# Side-chain replacements in a minibinder designed against CheY

The target is the chemotaxis protein CheY from Sphingomonas, a response regulator of the kind that relays sensory signals to the bacterial flagellar motor. The site consists mainly of one helical face, carrying both leucines and charged residues, together with a neighboring loop and the start of another helix. The binder is an 87-residue helical miniprotein. All structures and binding effects described here are computed, and none has been measured.

Target sequence: MAKRVLVVEDNELNLKLFCDLLRAHGMTAEPVRDGREAVARARAFGPDLIVMDIQMPHVTGYELILELMVDEQLRDIPVMAVTAYAGRDDEERIRAAGARSYVSKPISLARFMDAVNALL

Starting binder sequence: SKIDRIAALFLKDALGFGLANERLLKYGGLMIENLRKVKDPTKDNLYEALDKAFEEVFKKYGYTKEDKKAIEDAKTLLQRAIVNVKN

This is the structural model for those sequences.
């Protein structure tokens, strides 16, 4: 069965890149451009993994990860955070919110796929 | 060649996303020239070569916000081109 990945990313080019890459590796990728929809879309889609951009307008990925972690249906789904590099404090905050792994921008596609495969 | 097809996809996407400008085309071109050096290109070795090309271009030219954005966008467009290129 193909693994199902929800991708939450407000930048259209990045969103298309991540989804194209995941699909090229045999996965079902569901794009979410508006972070405010992420939890509802996760419930509807039933992902095996959530790829979450931390820096988004309107709602941060930190807030979304915390919301996922308190949801009985969704809390066991691993979250891979994607973020602009900002230092050790951001990494600690991402892990404290509940993210299982972290990949910094600018993205290395090899590291991105390694992190995805490690969580699936 | 495969690199020529990647360059064509890069330009098509740059125009389609409304990202094409003088900076983007310059930095994308420099990265593409680095990709041309790869012997027997595969997607995996092109991803690695692109990461290296990005670092070189960013170090040399990545001073203003406009240059940084153009260099980052060029990398992302080329990543997508490599993912989607046909043999």
């Amino acid at each position: 069965m193909a693994k199902r990945v929800l991708v939450v990313e407000d930048n259209e080019l990045n969103l298309k890149l991540f989804c194209d890459l995941l699909r090229a590796h045999g996965m079902t990728a569901e794009p979410v451009r508006d972070g405010r929809e992420a939890v509802a879309r996760a419930r509807a889609f039933g992902p095996d993994l959530i790829v979450m951009d931390i820096q988004m307008p309107h709602v941060t990925g930190y807030e979304l990860i915390l919301e996922l972690m308190v949801d009985e249906q969704l809390r066991d789904i691993p979250v891979m955070a994607v973020t602009a590099y900002a230092g050790r404090d951001d990494e600690e905050r991402i892990r404290a919110a509940g993210a299982r792994s972290y990949v910094s921008k600018p993205i290395s596609l090899a590291r991105f796929m390694d992190a995805v495969n490690a969580l699936l | 060649s495969k690199i020529d097809r990647i360059a064509a996809l890069f330009l098509k996407d740059a125009l389609g996303f409304g990202l094409a400008n003088e900076r983007l085309l310059k930095y994308g071109g420099l990265m593409i020239e680095n990709l041309r050096k790869v012997k027997d290109p595969t997607k995996d070795n092109l991803y690695e070569a692109l990461d290296k090309a990005f670092e070189e271009v960013f170090k040399k030219y990545g001073y203003t916000k406009e240059d940084k954005k153009a260099i980052e966008d060029a990398k992302t467009l080329l990543q997508r081109a490599i993912v989607n290129v046909k043999n």

In the starting model, the binder's fourth helix lies along the target's helical face. Binder residues Thr76 and Leu77 pack on target Leu13, and binder Val83 on target Asp20 and Leu21. Binder Arg80 rests against target Lys16 and Leu17 and forms a salt bridge with target Asp20, which also takes a hydrogen bond from binder Asn84. Binder Lys75 and Gln79 both hydrogen-bond to the backbone of target Ile107, and Gln79 also lies against target Leu17 and Leu109.

From the binder's third helix, Tyr47 meets target Leu109, Asp51 hydrogen-bonds to target Ser108, and Phe54 covers target Pro106. From its first helix, Phe17 reaches target Glu12, Leu13 and Lys16.

Each round alters the running best and is compared with it. All replacements are in the binder.

## Round 1: alanine 49 to threonine and arginine 80 to isoleucine

Replacing alanine 49 with threonine and arginine 80 with isoleucine is predicted to strengthen binding greatly. Position 49, in the third helix, has no steady contact with the target in either form. Ile80 keeps the arginine's packing against target Lys16 and Leu17 but gives up the salt bridge to Asp20.

Elsewhere, binder Leu19 and Asp73 come to rest on target Leu13, and binder Thr76 now also reaches target Leu17, while binder Asp51 loses its hydrogen bond and packing with target Ser108. A compact, nonpolar side chain at position 80 may let the binder settle more closely on the leucines, although the two replacements are not tested separately. Both are carried forward.

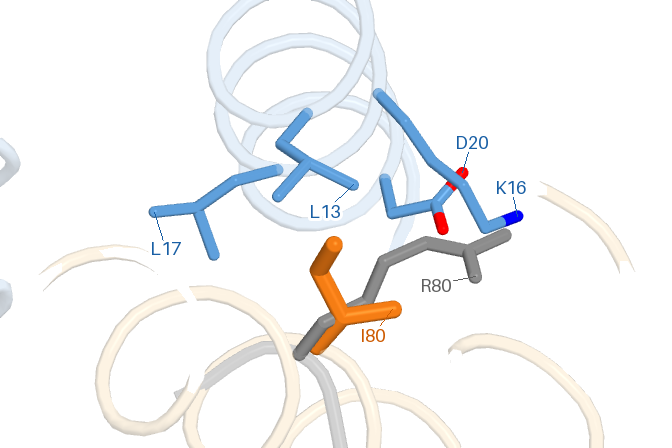
Arginine 80 to isoleucine beside target Leu13, Lys16, Leu17 and Asp20, with the old side chain in gray, the new one in orange and target residues in blue. Only one of the repeated predictions is pictured each time, with dashes for its possible hydrogen bonds; only those that persist from model to model count as bonds in the text.

## Round 2: tyrosine 47 to threonine and glutamine 79 to methionine

Changing tyrosine 47 to threonine and glutamine 79 to methionine gives a large predicted loss. Thr47 still touches target Leu109, and Met79 still packs on target Leu17 and Leu109. What disappears is the hydrogen bond from position 79 to the backbone of target Ile107, since methionine lacks glutamine's amide. That bond is a plausible cause, but the smaller side chain at position 47 could also contribute. Neither replacement is kept.

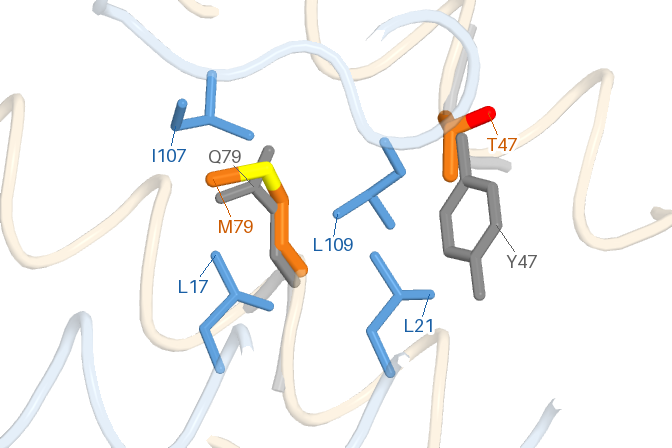
Glutamine 79 to methionine and tyrosine 47 to threonine, with target Leu17, Leu21, Ile107 and Leu109.

## Round 3: isoleucine 80 to phenylalanine

With isoleucine 80 changed to phenylalanine, predicted affinity is much lower. Ile80 packs on target Lys16 and Leu17, whereas the variant cannot be placed on the target with confidence. Both side chains are hydrophobic, so shape is the likelier explanation: a broad, rigid ring may not fit a space that accepts a branched isoleucine or a flexible arginine. Ile80 stays.

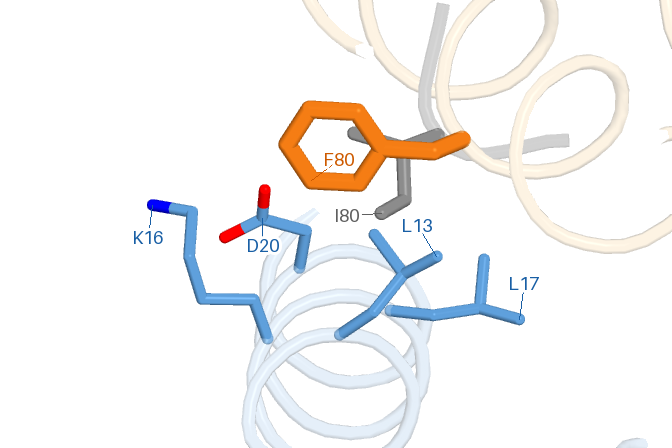
Isoleucine 80 to phenylalanine, with target Leu13, Lys16, Leu17 and Asp20.

## Round 4: tyrosine 47 to lysine and glutamine 79 to histidine

Together, tyrosine 47 to lysine and glutamine 79 to histidine are predicted to impair binding severely. No reliable binding arrangement emerges, so the new contacts are unknown. Both original residues touch target Leu109. Lysine would bring a charge near that nonpolar side chain, and histidine may lack the reach and geometry to bond to the target's Ile107 backbone as glutamine does. Either could be responsible, and the pair is discarded.

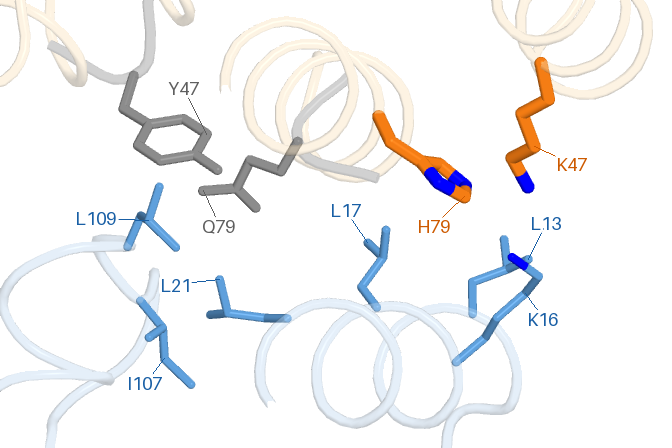
Glutamine 79 to histidine and tyrosine 47 to lysine, with target residues including Leu17, Ile107 and Leu109.

## Round 5: lysine 75 to methionine and valine 83 to proline

Predicted affinity is far lower when lysine 75 becomes methionine and valine 83 becomes proline. The modelled position of the binder is again uncertain. Methionine cannot supply the hydrogen bond that Lys75 makes to the backbone of target Ile107. Proline, which has no backbone amide hydrogen, may distort the fourth helix where Val83 meets target Asp20 and Leu21. The two effects cannot be separated, and the running best is unchanged.

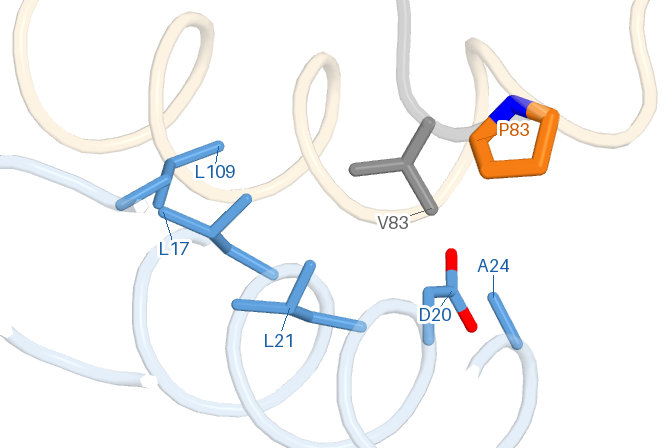
Valine 83 to proline, with the variant laid onto the earlier design's pose beside target Leu17, Asp20, Leu21, Ala24 and Leu109.

## Round 6: aspartate 51 to asparagine and aspartate 73 to serine

The combination of aspartate 51 to asparagine and aspartate 73 to serine is predicted to weaken binding. Asp51 only grazes target Ile107 and Ser108 in the running best, and Asn51 has no lasting contact at all. The shorter Ser73 retains little of the aspartate's packing on target Leu13, and binder Phe54 also leaves target Pro106. The loss may reflect looser packing on both sides of the site, though it cannot be assigned to one replacement. Both aspartates remain.

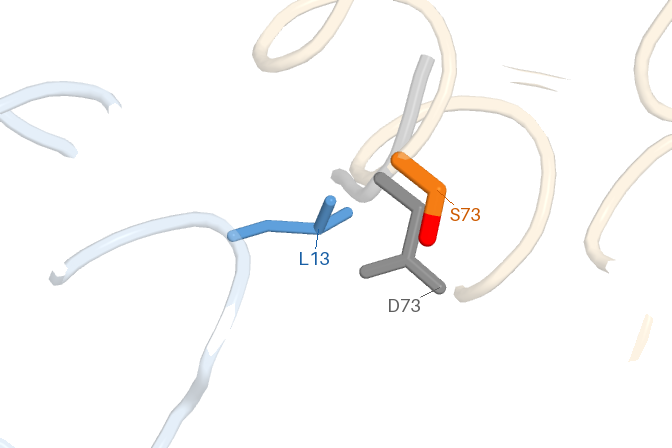
Aspartate 73 to serine, with target Leu13.

## Round 7: leucine 19 to tryptophan and phenylalanine 54 to isoleucine

A large predicted loss follows the replacement of leucine 19 with tryptophan and phenylalanine 54 with isoleucine. Trp19, in a binder loop, packs on target Leu13 as the leucine does, so its extra bulk finds no new partner. Ile54 fails to maintain the phenylalanine's contact with target Pro106. Isoleucine may reach too short a distance from the helix, or tryptophan may shift the binder as a whole. Neither is adopted.

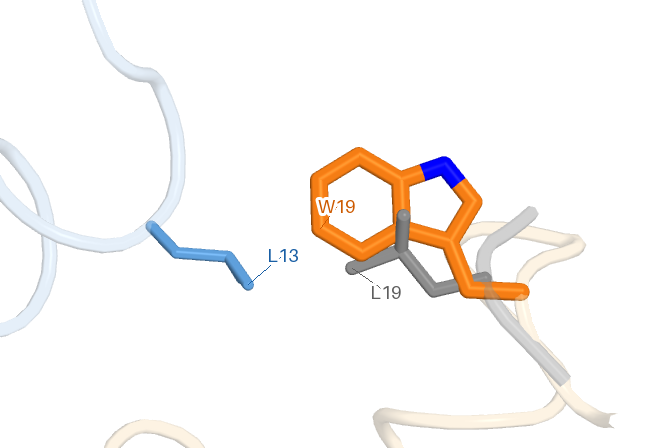
Leucine 19 to tryptophan, with target Leu13.

## Round 8: phenylalanine 54 to leucine

Changing phenylalanine 54 to leucine leaves predicted affinity about the same. Leu54 packs on target Pro106 just as Phe54 does. Aromatic rings often stack well on proline, but here an aliphatic side chain appears sufficient. With no clear gain, the running best retains Phe54.

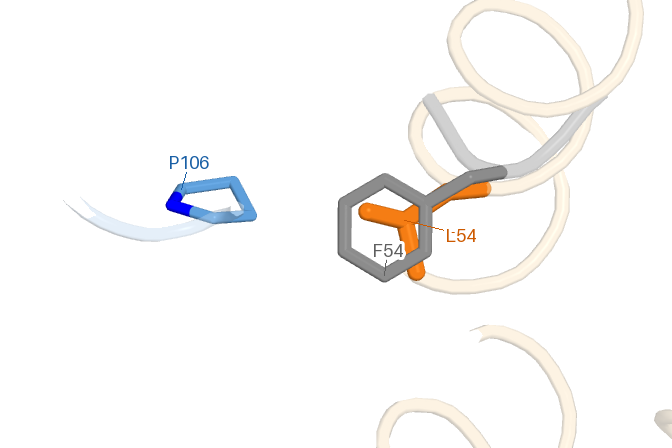
Phenylalanine 54 to leucine, with target Pro106.

## Round 9: asparagine 84 to tyrosine

Asparagine 84 to tyrosine is predicted to impair binding. Near the end of the fourth helix, Tyr84 preserves a hydrogen bond to target Asp20 and adds packing against the same residue, so the contacts do not explain the loss. One possibility is that covering a carboxylate with an aromatic ring costs more in lost hydration than it returns. Asn84 is kept.

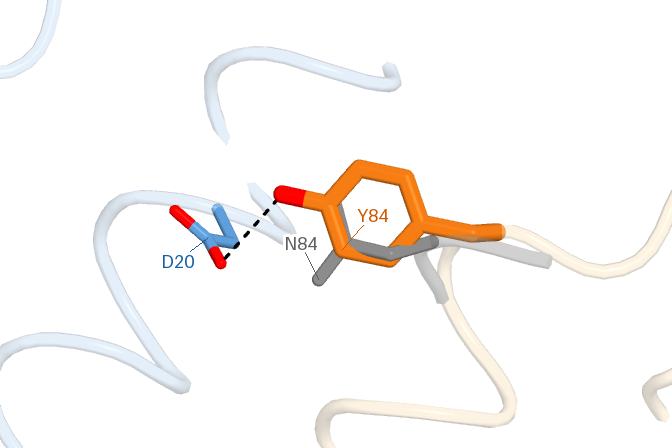
Asparagine 84 to tyrosine, with target Asp20.

## Round 10: tyrosine 47 to valine

Tyrosine 47 to valine has essentially no predicted effect on binding. The much smaller Val47 still packs on target Leu109, suggesting that neither the ring nor its hydroxyl is needed. Because valine resembles threonine in size, this also points toward Met79 as the larger problem in round 2, although threonine's polarity remains untested on its own. The running best keeps Tyr47.

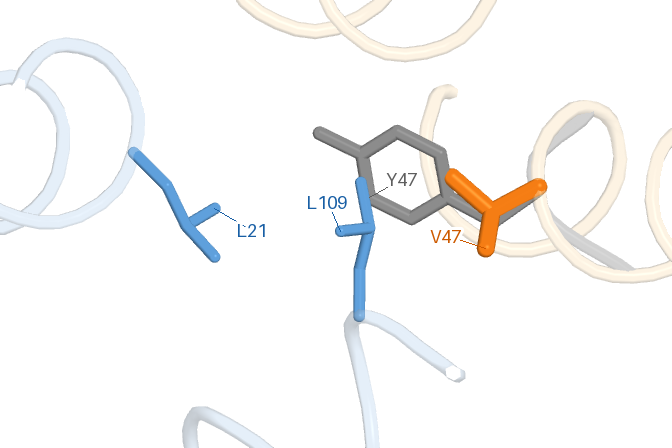
Tyrosine 47 to valine, with target Leu21 and Leu109.

## Round 11: aspartate 44 to glutamate

Predicted affinity is higher with aspartate 44 replaced by glutamate. Neither side chain makes steady contact with the target, so the interface offers no direct explanation. Glutamate keeps the negative charge and generally suits helices better than aspartate, and it may steady the binder's third helix. Glu44 joins Thr49 and Ile80 in the running best.

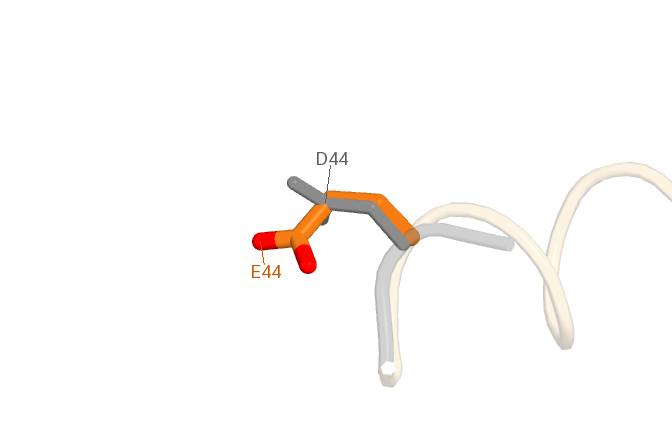
Aspartate 44 to glutamate, with no target residue close enough to be drawn.

## Round 12: glutamine 79 to isoleucine and valine 83 to lysine

Replacing glutamine 79 with isoleucine and valine 83 with lysine is predicted to weaken binding sharply. The variant has no dependable placement on the target. Isoleucine cannot make the side-chain hydrogen bond to the backbone of target Ile107. Lysine might in principle pair with target Asp20, but it also puts a long, charged side chain where valine packs on target Leu21. Either change could disrupt the interface, and both are dropped.

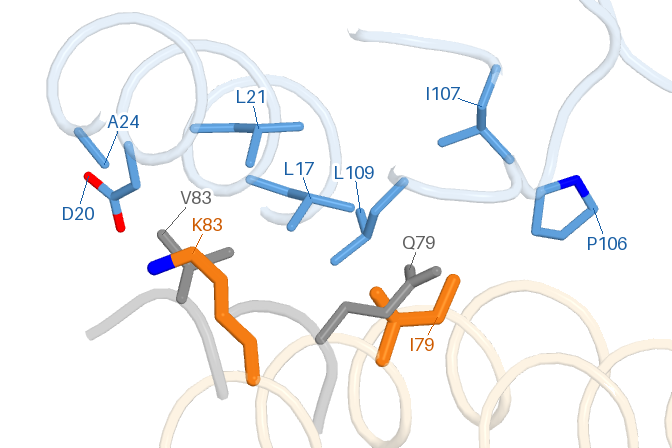
Glutamine 79 to isoleucine and valine 83 to lysine, with target residues including Leu17, Asp20, Leu21, Ile107 and Leu109.

## Round 13: isoleucine 80 to phenylalanine and asparagine 84 to tyrosine

Pairing isoleucine 80 to phenylalanine with asparagine 84 to tyrosine produces a large predicted loss. The original residues contact target Lys16, Leu17 and Asp20, but the model with two rings a helical turn apart is too uncertain to assign contacts. Each replacement is unfavorable alone, and the result resembles that of Phe80 in round 3, with no sign that one ring compensates for the other. The running best stands.

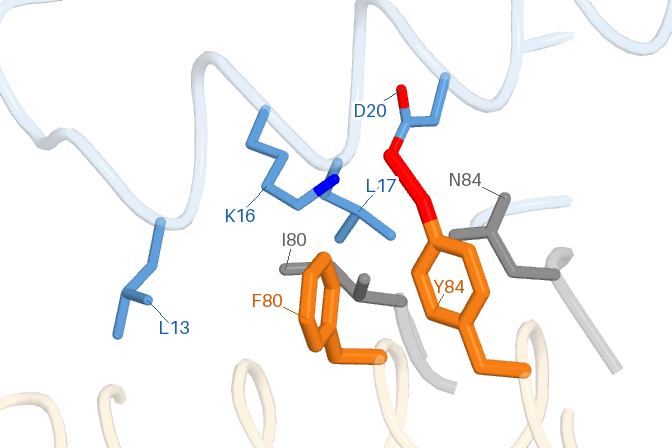
Isoleucine 80 to phenylalanine and asparagine 84 to tyrosine, with target Leu13, Lys16, Leu17 and Asp20.

## Round 14: glutamate 22 to lysine and glutamate 44 to aspartate

Predicted binding is roughly unchanged by glutamate 22 to lysine together with glutamate 44 to aspartate. Neither position holds a contact with the target before or after. The second replacement reverses round 11, yet no loss appears. Lys22, in the second helix, may offset the reversal, or the advantage of Glu44 may be less robust than it first seems. Both glutamates stay.

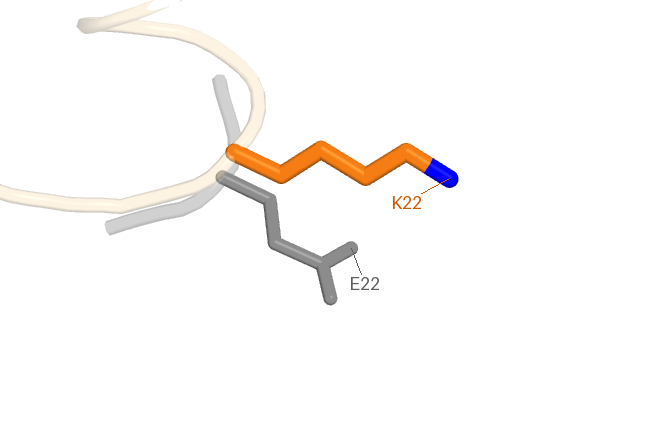
Glutamate 22 to lysine, with no target residue near enough to be shown.

## Round 15: phenylalanine 54 to leucine and glutamine 79 to tryptophan

With phenylalanine 54 changed to leucine and glutamine 79 to tryptophan, predicted affinity is much lower. Trp79 packs on target Leu17, Ile107 and Leu109, but the hydrogen bonds to the Ile107 backbone from binder positions 79 and 75 are both lost. Leu54 no longer holds target Pro106.

Since Leu54 alone is tolerated and keeps that contact, tryptophan is the likelier cause. Its bulk may push the binder away from the target loop, and the added packing does not appear to compensate. The pair is not kept.

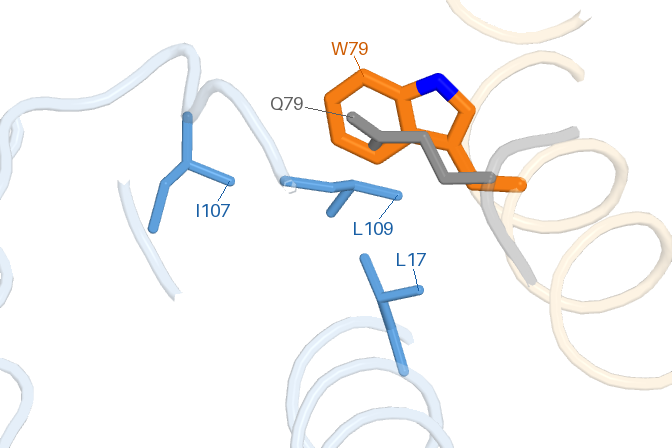
Glutamine 79 to tryptophan, with target Leu17, Ile107 and Leu109.

## Round 16: glycine 29 to alanine

Glycine 29 to alanine brings no clear predicted gain or loss. The position lies in the second helix and makes no steady target contact with either residue. Alanine usually stabilizes a helix relative to glycine, but any such effect does not show in predicted binding. Gly29 remains.

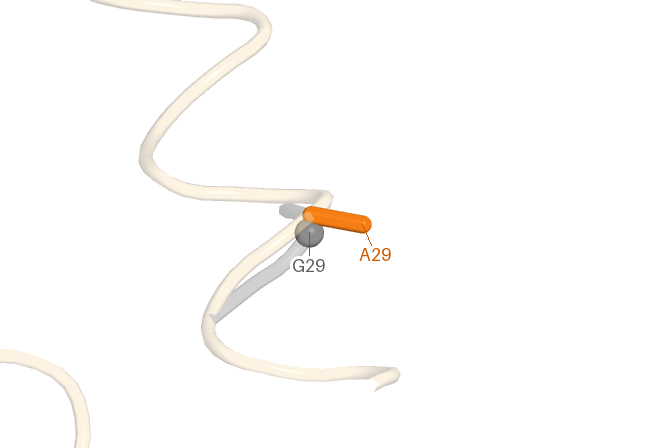
Glycine 29 to alanine, with no target residue within drawing range.

## Round 17: asparagine 21 to threonine and lysine 86 to proline

Changing asparagine 21 to threonine and lysine 86 to proline leaves predicted affinity at about the same level. Both positions are in binder loops, without persistent target contact before or after. Proline is probably easier to accommodate here, beyond the fourth helix, than within it. Neither replacement is carried forward.

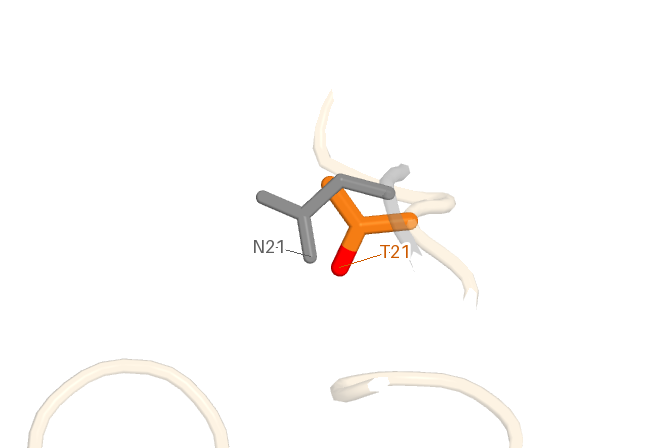
Asparagine 21 to threonine, with no target residue close enough to appear.

## The final design

The best design overall is the one from round 11. It differs from the start by aspartate 44 to glutamate, alanine 49 to threonine and arginine 80 to isoleucine. Its predicted affinity is much higher than that of the starting binder, and its interface is modelled with confidence.

Final binder sequence: SKIDRIAALFLKDALGFGLANERLLKYGGLMIENLRKVKDPTKENLYETLDKAFEEVFKKYGYTKEDKKAIEDAKTLLQIAIVNVKN

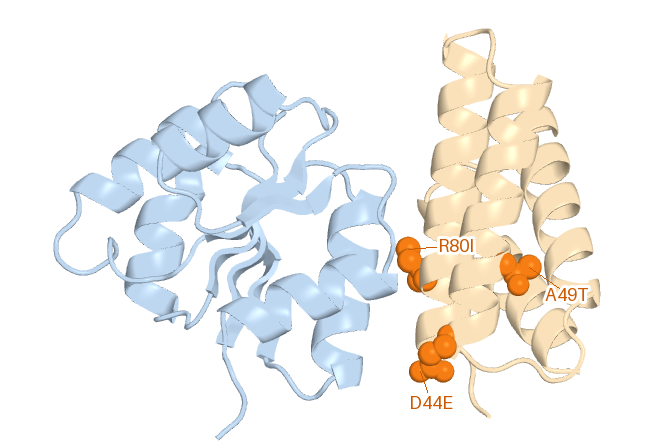
The whole final complex, with the target in pale blue, the binder in pale orange and the side chains that differ from the start as orange spheres.

## What the predictions favor at this site

The predictions favor a helix packed closely along target Leu13, Leu17 and Leu21. Binder Phe17, Leu19, Asp73, Thr76 and Leu77 gather around Leu13, while Ile80 and Val83 continue along the target helix. At position 80, a compact hydrophobic side chain is preferred to an aromatic ring, and the best design does without the salt bridge to target Asp20. That aspartate is better met by a small polar residue, Asn84, than by tyrosine. Valine is the safest choice at position 83, where proline and lysine each belong to a strongly unfavorable pair.

At the target loop, the predictions favor Lys75 and Gln79 as hydrogen-bond donors to the Ile107 backbone. Every variant that replaces either shows a large predicted loss, although each also carries a second replacement. The flanking contacts are more forgiving: tyrosine or valine at binder position 47 serves against target Leu109, and phenylalanine or leucine at position 54 against target Pro106. Replacements away from the interface mostly change little, with Glu44 an exception that the contacts do not explain.

The changes to avoid, on these predictions, are added aromatic bulk on the binding face of the fourth helix, proline within that helix, and the exchange of hydrogen bonds to the target backbone for extra hydrophobic surface.